The target was a type II toxin-antitoxin system RelE/ParE family toxin from Sphingosinicellaceae.

Target sequence: MPRLRLTAATRRDLDAIYDHGFVTFGQATADRYAAMLVATAQSLLAFPLMGPEVPGRNPPLRRFSAESHVIYYRPDADGILVTRVLHARMATRGRV

Starting nanobody, numbered sequentially: QVQLQESGGGLVQAGGSLRLSCAASGRNFSIYPMGWFRQAPGTEREFVAAINWIVGITYYADSVKGRFTISIDKAKNTVYLQMNSLKPEDTAVYYCAAAVELPSGRREEYWGQGTQVTVSS

Backbone model:
């Protein structure tokens, strides 16, 4: 059964995103944004080709923009591994 | 098992519009994301647009944002791609794709045969 797996770094990324959203915009906004990120990751699990490859990465790495953040992930035999979720202004080839 | 049928391709002048349709048929499946990819000669197949069937969240490649709109008709198991302000660079074979969960729990990807879109200058 394909699985959505998160690195420790991704879990920290998601926690930071939620905390910022909660403090800045309130719980309702933070919850809605987190749900959007989860729904997007589930869509990538179901359809991994949605995100283009990041050039020059071994093993191959894909990325997909979700509002203000970019989800970095690797498809594999077990589903996908999400490696980072970075703000779009901070997202670069060297930070993942 | 699951079949995807595209329609709506053709020849159009730059600045024009086309609407693509893709109907999913078959039995005993649940649809997850469904959407569109395209491939021009000598290039890799690239993502265009998709919609999460369950929650309705839409996704677009940067190159088509603001010009293309994806939508669904759940009663007909059909996804649409409204393509406005077409450019010669949009010329490609457009493929409908669906991620489907079978009763076994296995996830499978299904692809249509493709429909040609040609944008003349």
């Amino acid at each position: 059964m394909p699985r959505l797996r998160l690195t420790a770094a991704t879990r920290r990324d998601l926690d930071a995103i939620y905390d910022h959203g909660f403090v800045t915009f309130g719980q309702a906004t933070a919850d809605r944004y987190a749900a959007m990120l989860v729904a997007t990751a589930q869509s990538l699990l179901a359809f991994p080709l949605m995100g283009p490859e990041v050039p020059g990465r071994n093993p191959p790495l894909r990325r997909f923009s979700a509002e203000s953040h970019v989800i970095y992930y690797r498809p594999d035999a077990d589903g996908i591994l999400v490696t980072r979720v970075l703000h779009a202004r901070m997202a670069t080839r060297g930070r993942v | 098992q699951v079949q995807l049928q595209e329609s709506g391709g053709g020849l159009v002048q730059a600045g024009g519009s086309l609407r693509l349709s893709c109907a999913a048929s078959g039995r005993n499946f649940s649809i997850y994301p469904m959407g569109w990819f395209r491939q021009a000669p000598g290039t890799e197949r690239e993502f265009v647009a998709a919609i999460n069937w369950i929650v309705g969240i839409t996704y677009y490649a940067d190159s088509v944002k603001g010009r293309f709109t994806i939508s669904i008709d759940k009663a007909k198991n059909t996804v649409y791609l409204q393509m406005n302000s077409l450019k010669p660079e949009d010329t490609a074979v457009y493929y409908c794709a669906a991620a489907v969960e079978l009763p076994s729990g296995r996830r499978e990807e299904y692809w249509g045969q493709g429909t040609q879109v040609t944008v003349s200058s």

However plausible they seem, the structures and binding effects that follow were computed, not measured.

We began with I57V in the binder's CDR2, where isoleucine lay against the target's M36. The predicted effect was negative. The variant could not be placed reliably on the target, perhaps because valine, a carbon shorter, reached the methionine less well. The starting design remained our point of comparison, the reference.

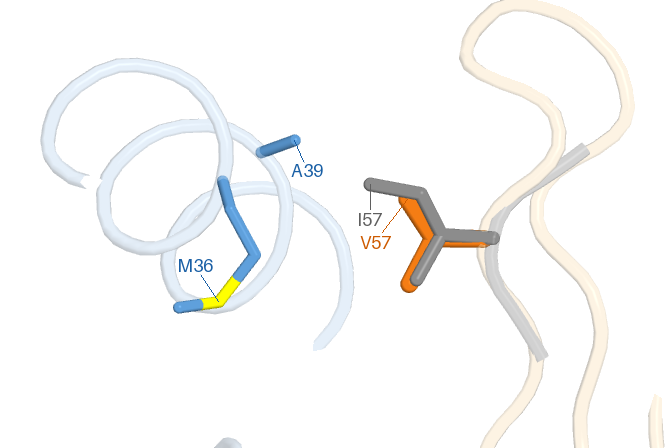
I57V, overlaid on the earlier pose near target M36 and A39, with the old side chain gray, the new one orange and target residues blue. Dashes in these pictures mark polar contacts in a single prediction; the text counts only contacts that most of the models share.

Next came I57F/E109R, pairing that position with a CDR3 glutamate that only grazed target A46, F47 and P48. Here the predicted effect was positive, and both mutations entered the reference. F57 covered target A39 as well as M36, while R109 hydrogen-bonded to the backbone of target A46 and leaned on target F47. The binder's Y59 lost its bond to target S43, and its A99 drew back from target A46. A broader hydrophobic face and a new hydrogen-bond donor could each have helped, so neither gets sole credit.

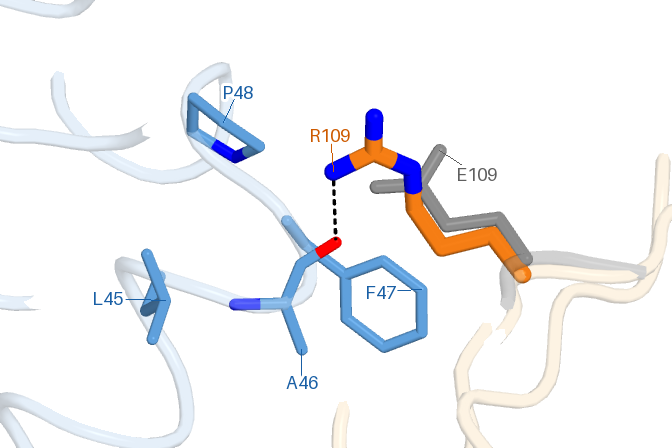
E109R beside target L45, A46, F47 and P48, with the old binder overlaid on the new pose.

F57Y/A97K altered the ring resting on target M36 and A39, and a CDR3 alanine touching target F47. The predicted effect was neutral, so the reference stood. Both replacements kept their predecessors' partners, which may explain the tie. Small gains elsewhere, including a bond from the binder's R109 to the target's L45 backbone, brought no net benefit.

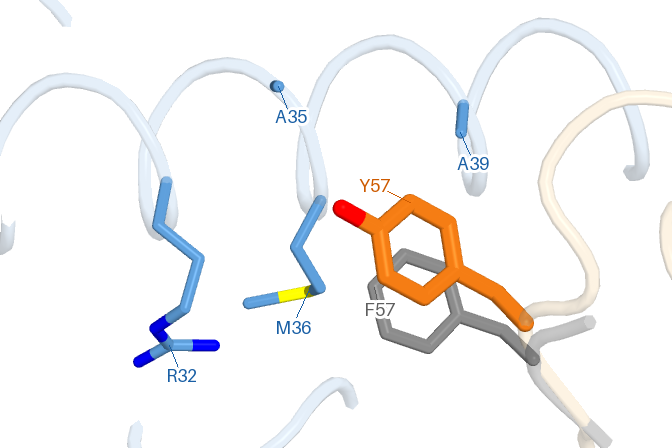
F57Y beside target R32, A35, M36 and A39.

With R109Y, we replaced the arginine that met the target's A46 backbone and F47 ring. The predicted effect came out negative. Yet tyrosine kept the backbone bond and lay against target A46, F47 and P48, while the binder's Y59 switched its hydrogen bond from target T40 to S43. These contacts do not readily explain the loss.

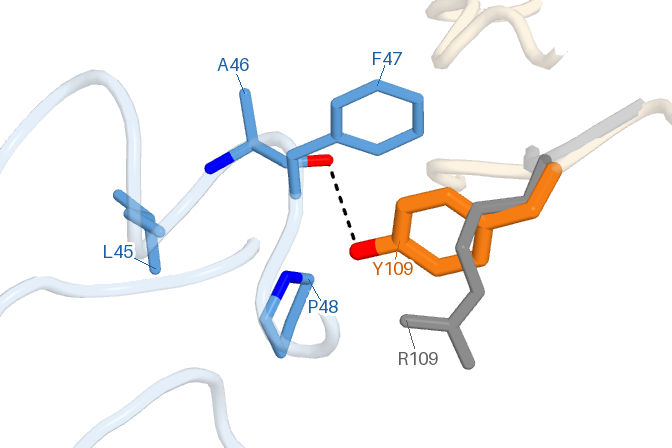
R109Y beside target L45, A46, F47 and P48, with the old binder overlaid on the new pose.

Back in CDR2, A50N enlarged an alanine that just brushed target M50. This had a negative predicted effect. The asparagine bonded to target S43 and pressed against M50, but the binder's Y59 lost its packing with those same residues. The newcomer probably crowded its neighbor, so the added hydrogen bond came at a price.

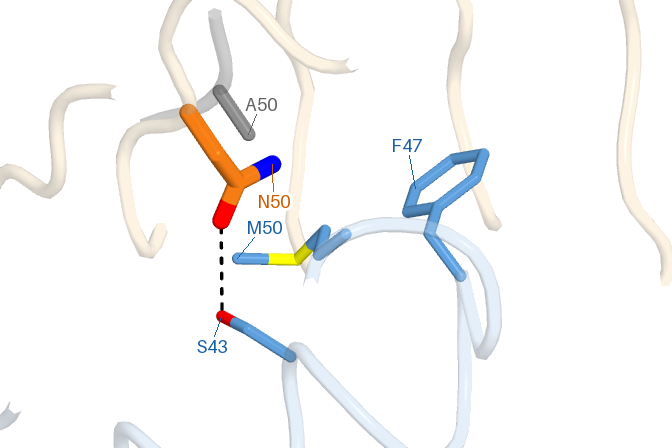
A50N beside target S43, F47 and M50.

R106H changed a CDR3 arginine that had no lasting contact with the target. The predicted effect was neutral. Histidine reached target M1, and the binder's Y32 gained a bond to target Q42, but such peripheral contacts apparently counted for little. We kept the arginine.

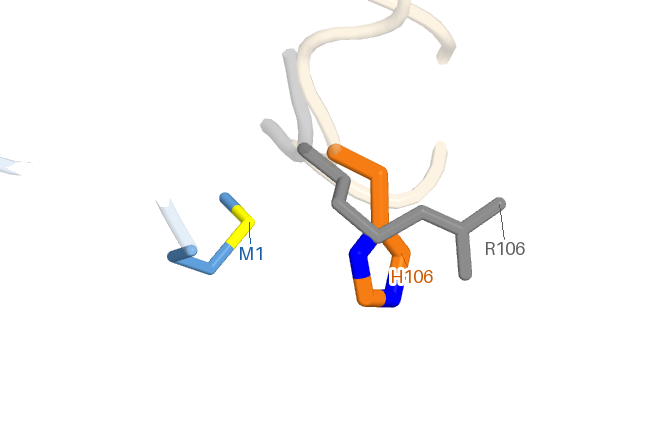
R106H beside target M1.

F57P/R109K then revisited the ring on target M36 and A39 and the arginine at target A46 and F47. For this pair, the predicted effect was negative. Lysine preserved the arginine's contacts, whereas proline only skimmed target M36 and T40. The missing ring is the likelier cause, though it was not tested alone, and new bonds from the binder's N52 to target A39 and S43 did not compensate.

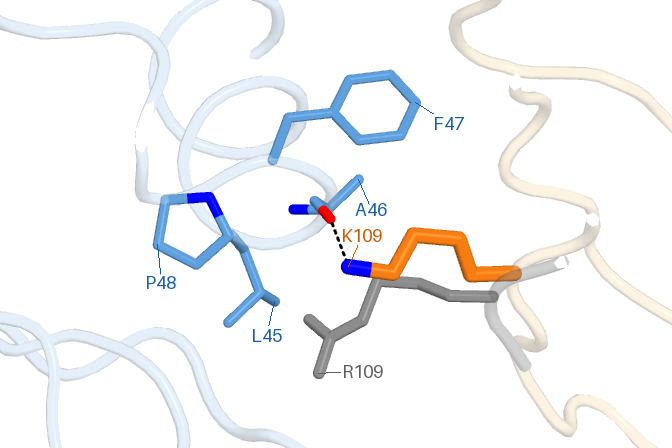
R109K beside target L45, A46, F47 and P48.

G105I put a branched side chain on a CDR3 glycine that had no regular partner on the target. A negative predicted effect followed. Isoleucine scarcely reached target M1, although the binder's A99 and R107 picked up target A46 and P2, respectively. Possibly the loop needed glycine's backbone freedom.

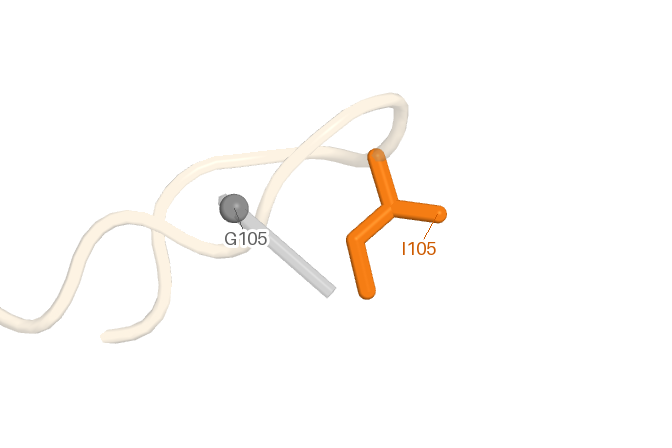
G105I, with the old binder overlaid on the new pose and no target residue close enough to draw.

Y32G/Y59F involved two binder tyrosines. Y32, in CDR1, lightly touched target Q42; Y59, in CDR2, bonded to target T40 and lay across T40, S43, M50 and F64. The predicted effect was negative. G32 made no persistent contact, and F59 kept the packing but, without a hydroxyl, lost the hydrogen bond. Either loss could have been responsible.

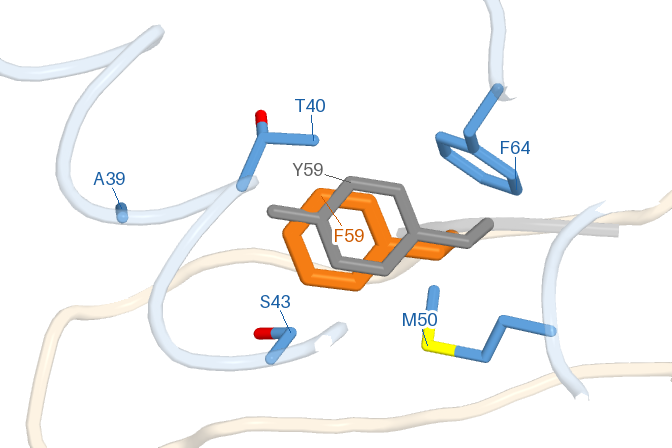
Y59F beside target A39, T40, S43, M50 and F64.

In V55P, the residue replaced was a CDR2 valine in glancing contact with target A39. The predicted effect was essentially nil, and valine stayed. Proline sat more closely on that alanine, and the binder's N52 bonded to the target's A39 backbone and S43. The loop seemed to tolerate the rigid ring without profiting from it.

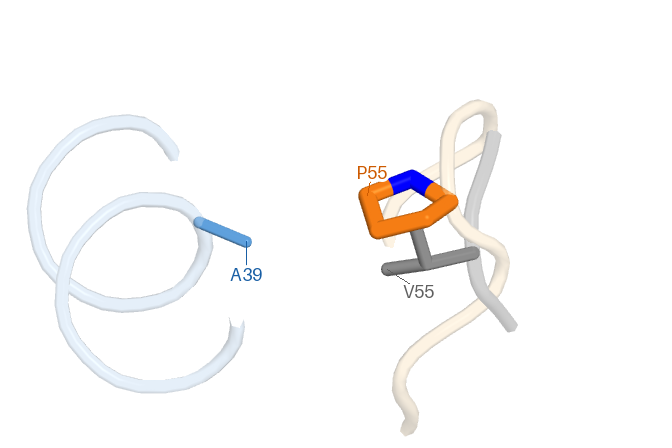
V55P beside target A39.

Y59E put an acid in place of the tyrosine spanning target T40, S43, M50 and F64. The predicted effect was strongly negative. No dependable binding arrangement emerged. A likely reason is that a carboxylate is costly to bury beside methionine and phenylalanine without a positive partner.

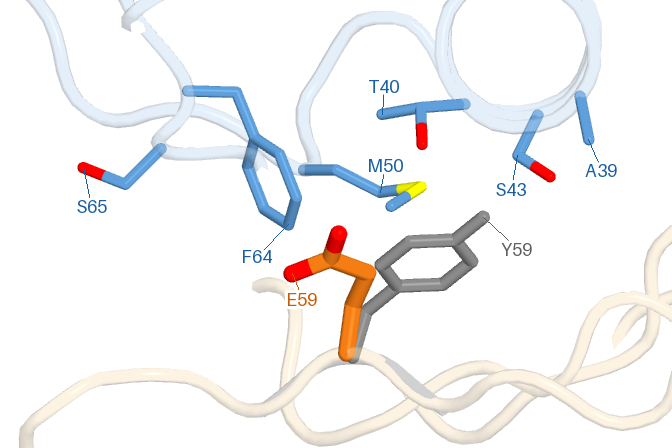
Y59E, overlaid on the earlier pose near target T40, S43, M50 and F64.

G35R replaced a CDR1 glycine at the fringe of the target's F47 ring. This, too, had a strongly negative predicted effect, and the model could not settle on a complex. A long, charged side chain probably intruded on the space that the target's ring needed.

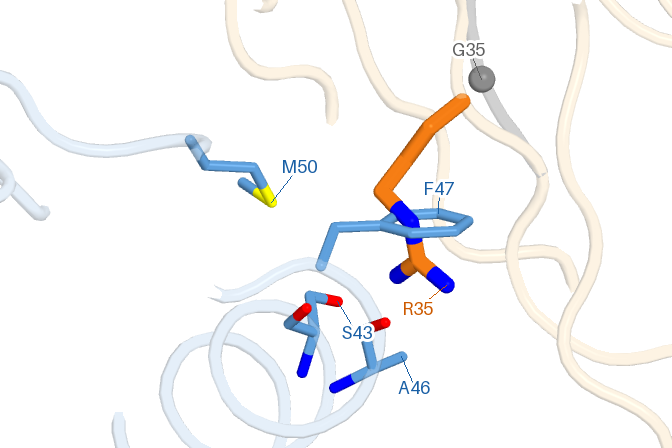
G35R, overlaid on the earlier pose near target S43, A46, F47 and M50.

A98W/R106L combined two CDR3 positions, an alanine with only slight contact to target F47 and the arginine lacking a stable partner. Their joint predicted effect was negative, with the binder's placement left uncertain. Since position 106 had tolerated histidine, I suspect the bulky tryptophan, but the pair does not isolate it.

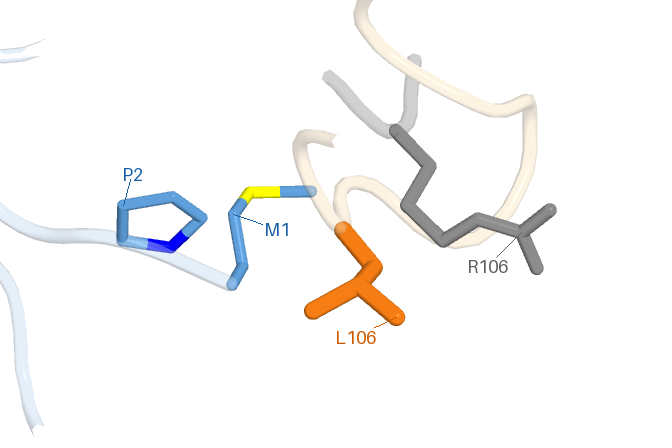
R106L, overlaid on the earlier pose near target M1 and P2.

One residue along, A99P changed an alanine that grazed target A46 and F47. Again the predicted effect was negative, and there was no trustworthy complex to inspect. Proline restricts the backbone and removes an amide hydrogen, which may have distorted the base of CDR3.

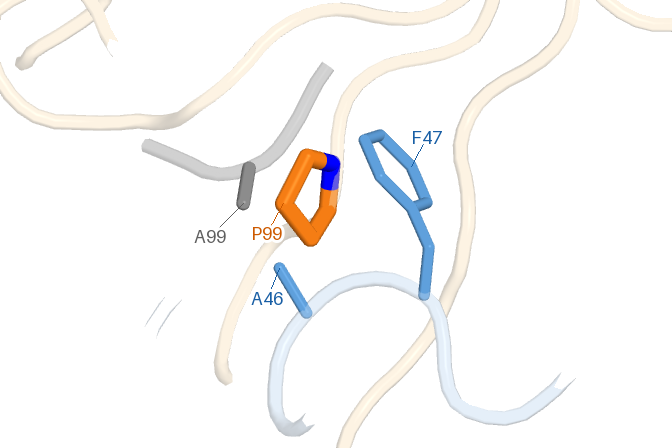
A99P beside target A46 and F47.

Y59Q returned to the tyrosine that bonded to target T40 and also covered S43, M50 and F64. The predicted effect was positive, and this variant became the reference. Glutamine kept the packing with target T40, M50 and F64 and bonded to S43 instead, while the binder's N52 and F57 added packing with target A39 and A35, respectively. Recall that glutamate, of nearly the same shape, fared far worse. That suggests the site suited an uncharged side chain able to donate a hydrogen bond.

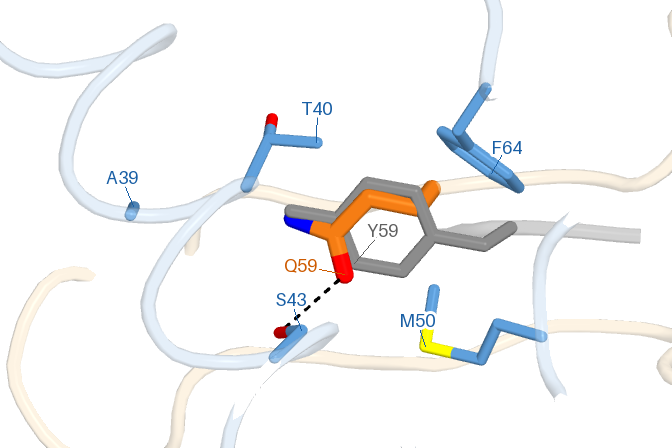
Y59Q beside target A39, T40, S43, M50 and F64.

On that background we tried G105R, at the glycine now just within reach of target M1. Its predicted effect was negative. Arginine made no firmer contact there, and the binder's R109 shifted off target F47 toward L45 and P48. With isoleucine also unfavorable, the loop's need for glycine looked more plausible.

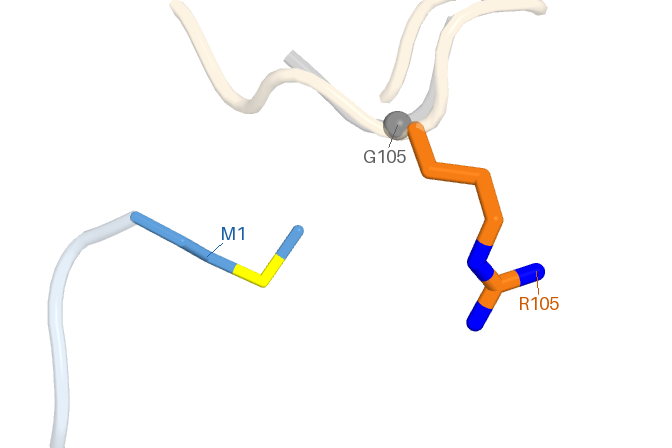
G105R beside target M1.

P33V replaced a CDR1 proline that sat against target A46 and F47. The predicted effect was strongly positive, and valine joined the reference. It kept both contacts and added target S43, while the binder's A99 and W111 closed in on target F47. The branched side chain, perhaps helped by a freer backbone, seemed to seat that ring more snugly.

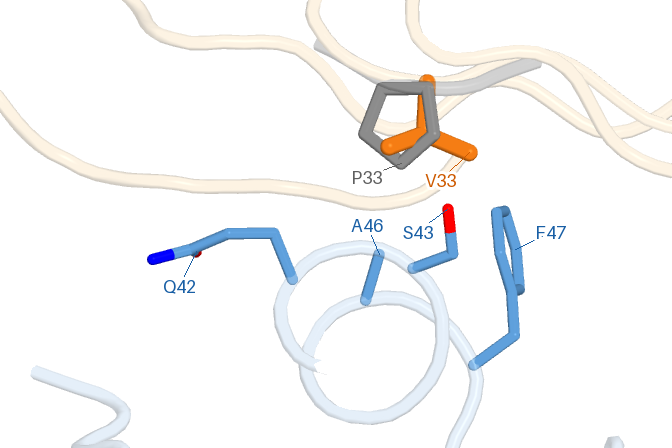
P33V beside target Q42, S43, A46 and F47.

R106S/R109L exchanged two CDR3 arginines, the first brushing target M1, the second bonded to the target's A46 backbone and resting on F47. The predicted effect was neutral, leaving the reference unchanged. Serine had no consistent partner, and leucine kept the F47 contact without the bond. Around that target ring, the binder's A50 moved in as A99 and W111 withdrew. Apparently neither the charge nor the hydrogen bond at 109 was indispensable here.

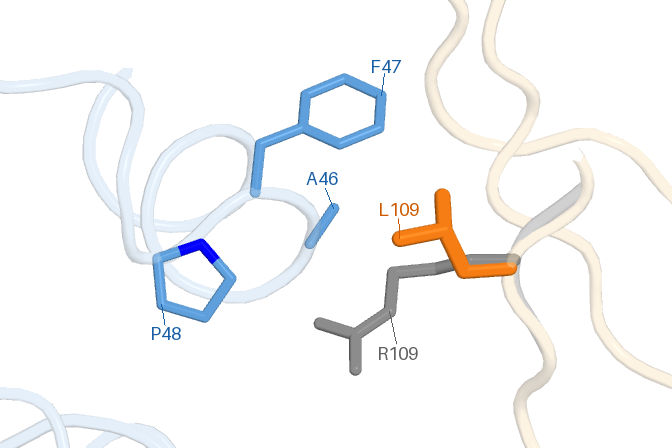
R109L beside target A46, F47 and P48.

The best design overall carried P33V/I57F/Y59Q/E109R. Its predicted binding was far better than the starting nanobody's, and its interface was modelled with confidence.

Final sequence: QVQLQESGGGLVQAGGSLRLSCAASGRNFSIYVMGWFRQAPGTEREFVAAINWIVGFTQYADSVKGRFTISIDKAKNTVYLQMNSLKPEDTAVYYCAAAVELPSGRRERYWGQGTQVTVSS

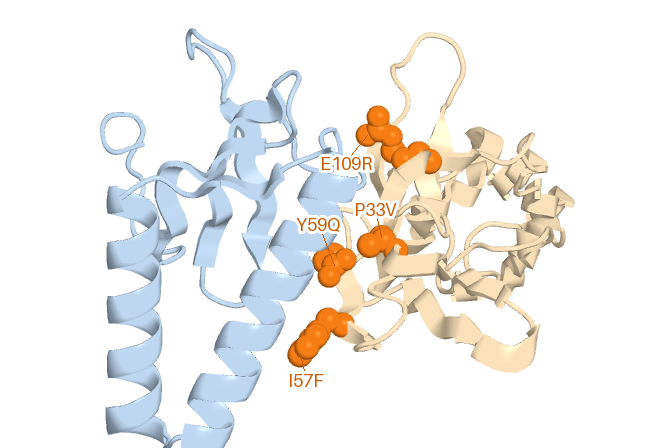
The whole final complex, with the target pale blue, the binder pale orange and the side chains that differ from the start as orange spheres.

So what did this target want? Above all, the predictions favored a close, largely nonpolar enclosure for the target's F47, built from the binder's V33, F37, A97, A99, R109 and W111, with valine clearly preferred to proline at 33. At binder position 109, arginine could also bond to the target's A46 backbone, though leucine seemed acceptable in a paired change.

Along the target's helix, the predictions favored an aromatic ring at binder position 57, covering R32, A35, M36 and A39, and neutral hydrogen-bonding groups facing S43, supplied by the binder's N52 and Q59. That glutamine and the binder's own framework F47 covered the target's M50 and F64.

The predictions argued against an acid at binder position 59, small residues at 57, tyrosine at 109, proline at 99, and larger side chains at 35, 50, 105 and probably 98. Extra contacts at the rim, from binder positions 55 and 106, offered no predicted gain.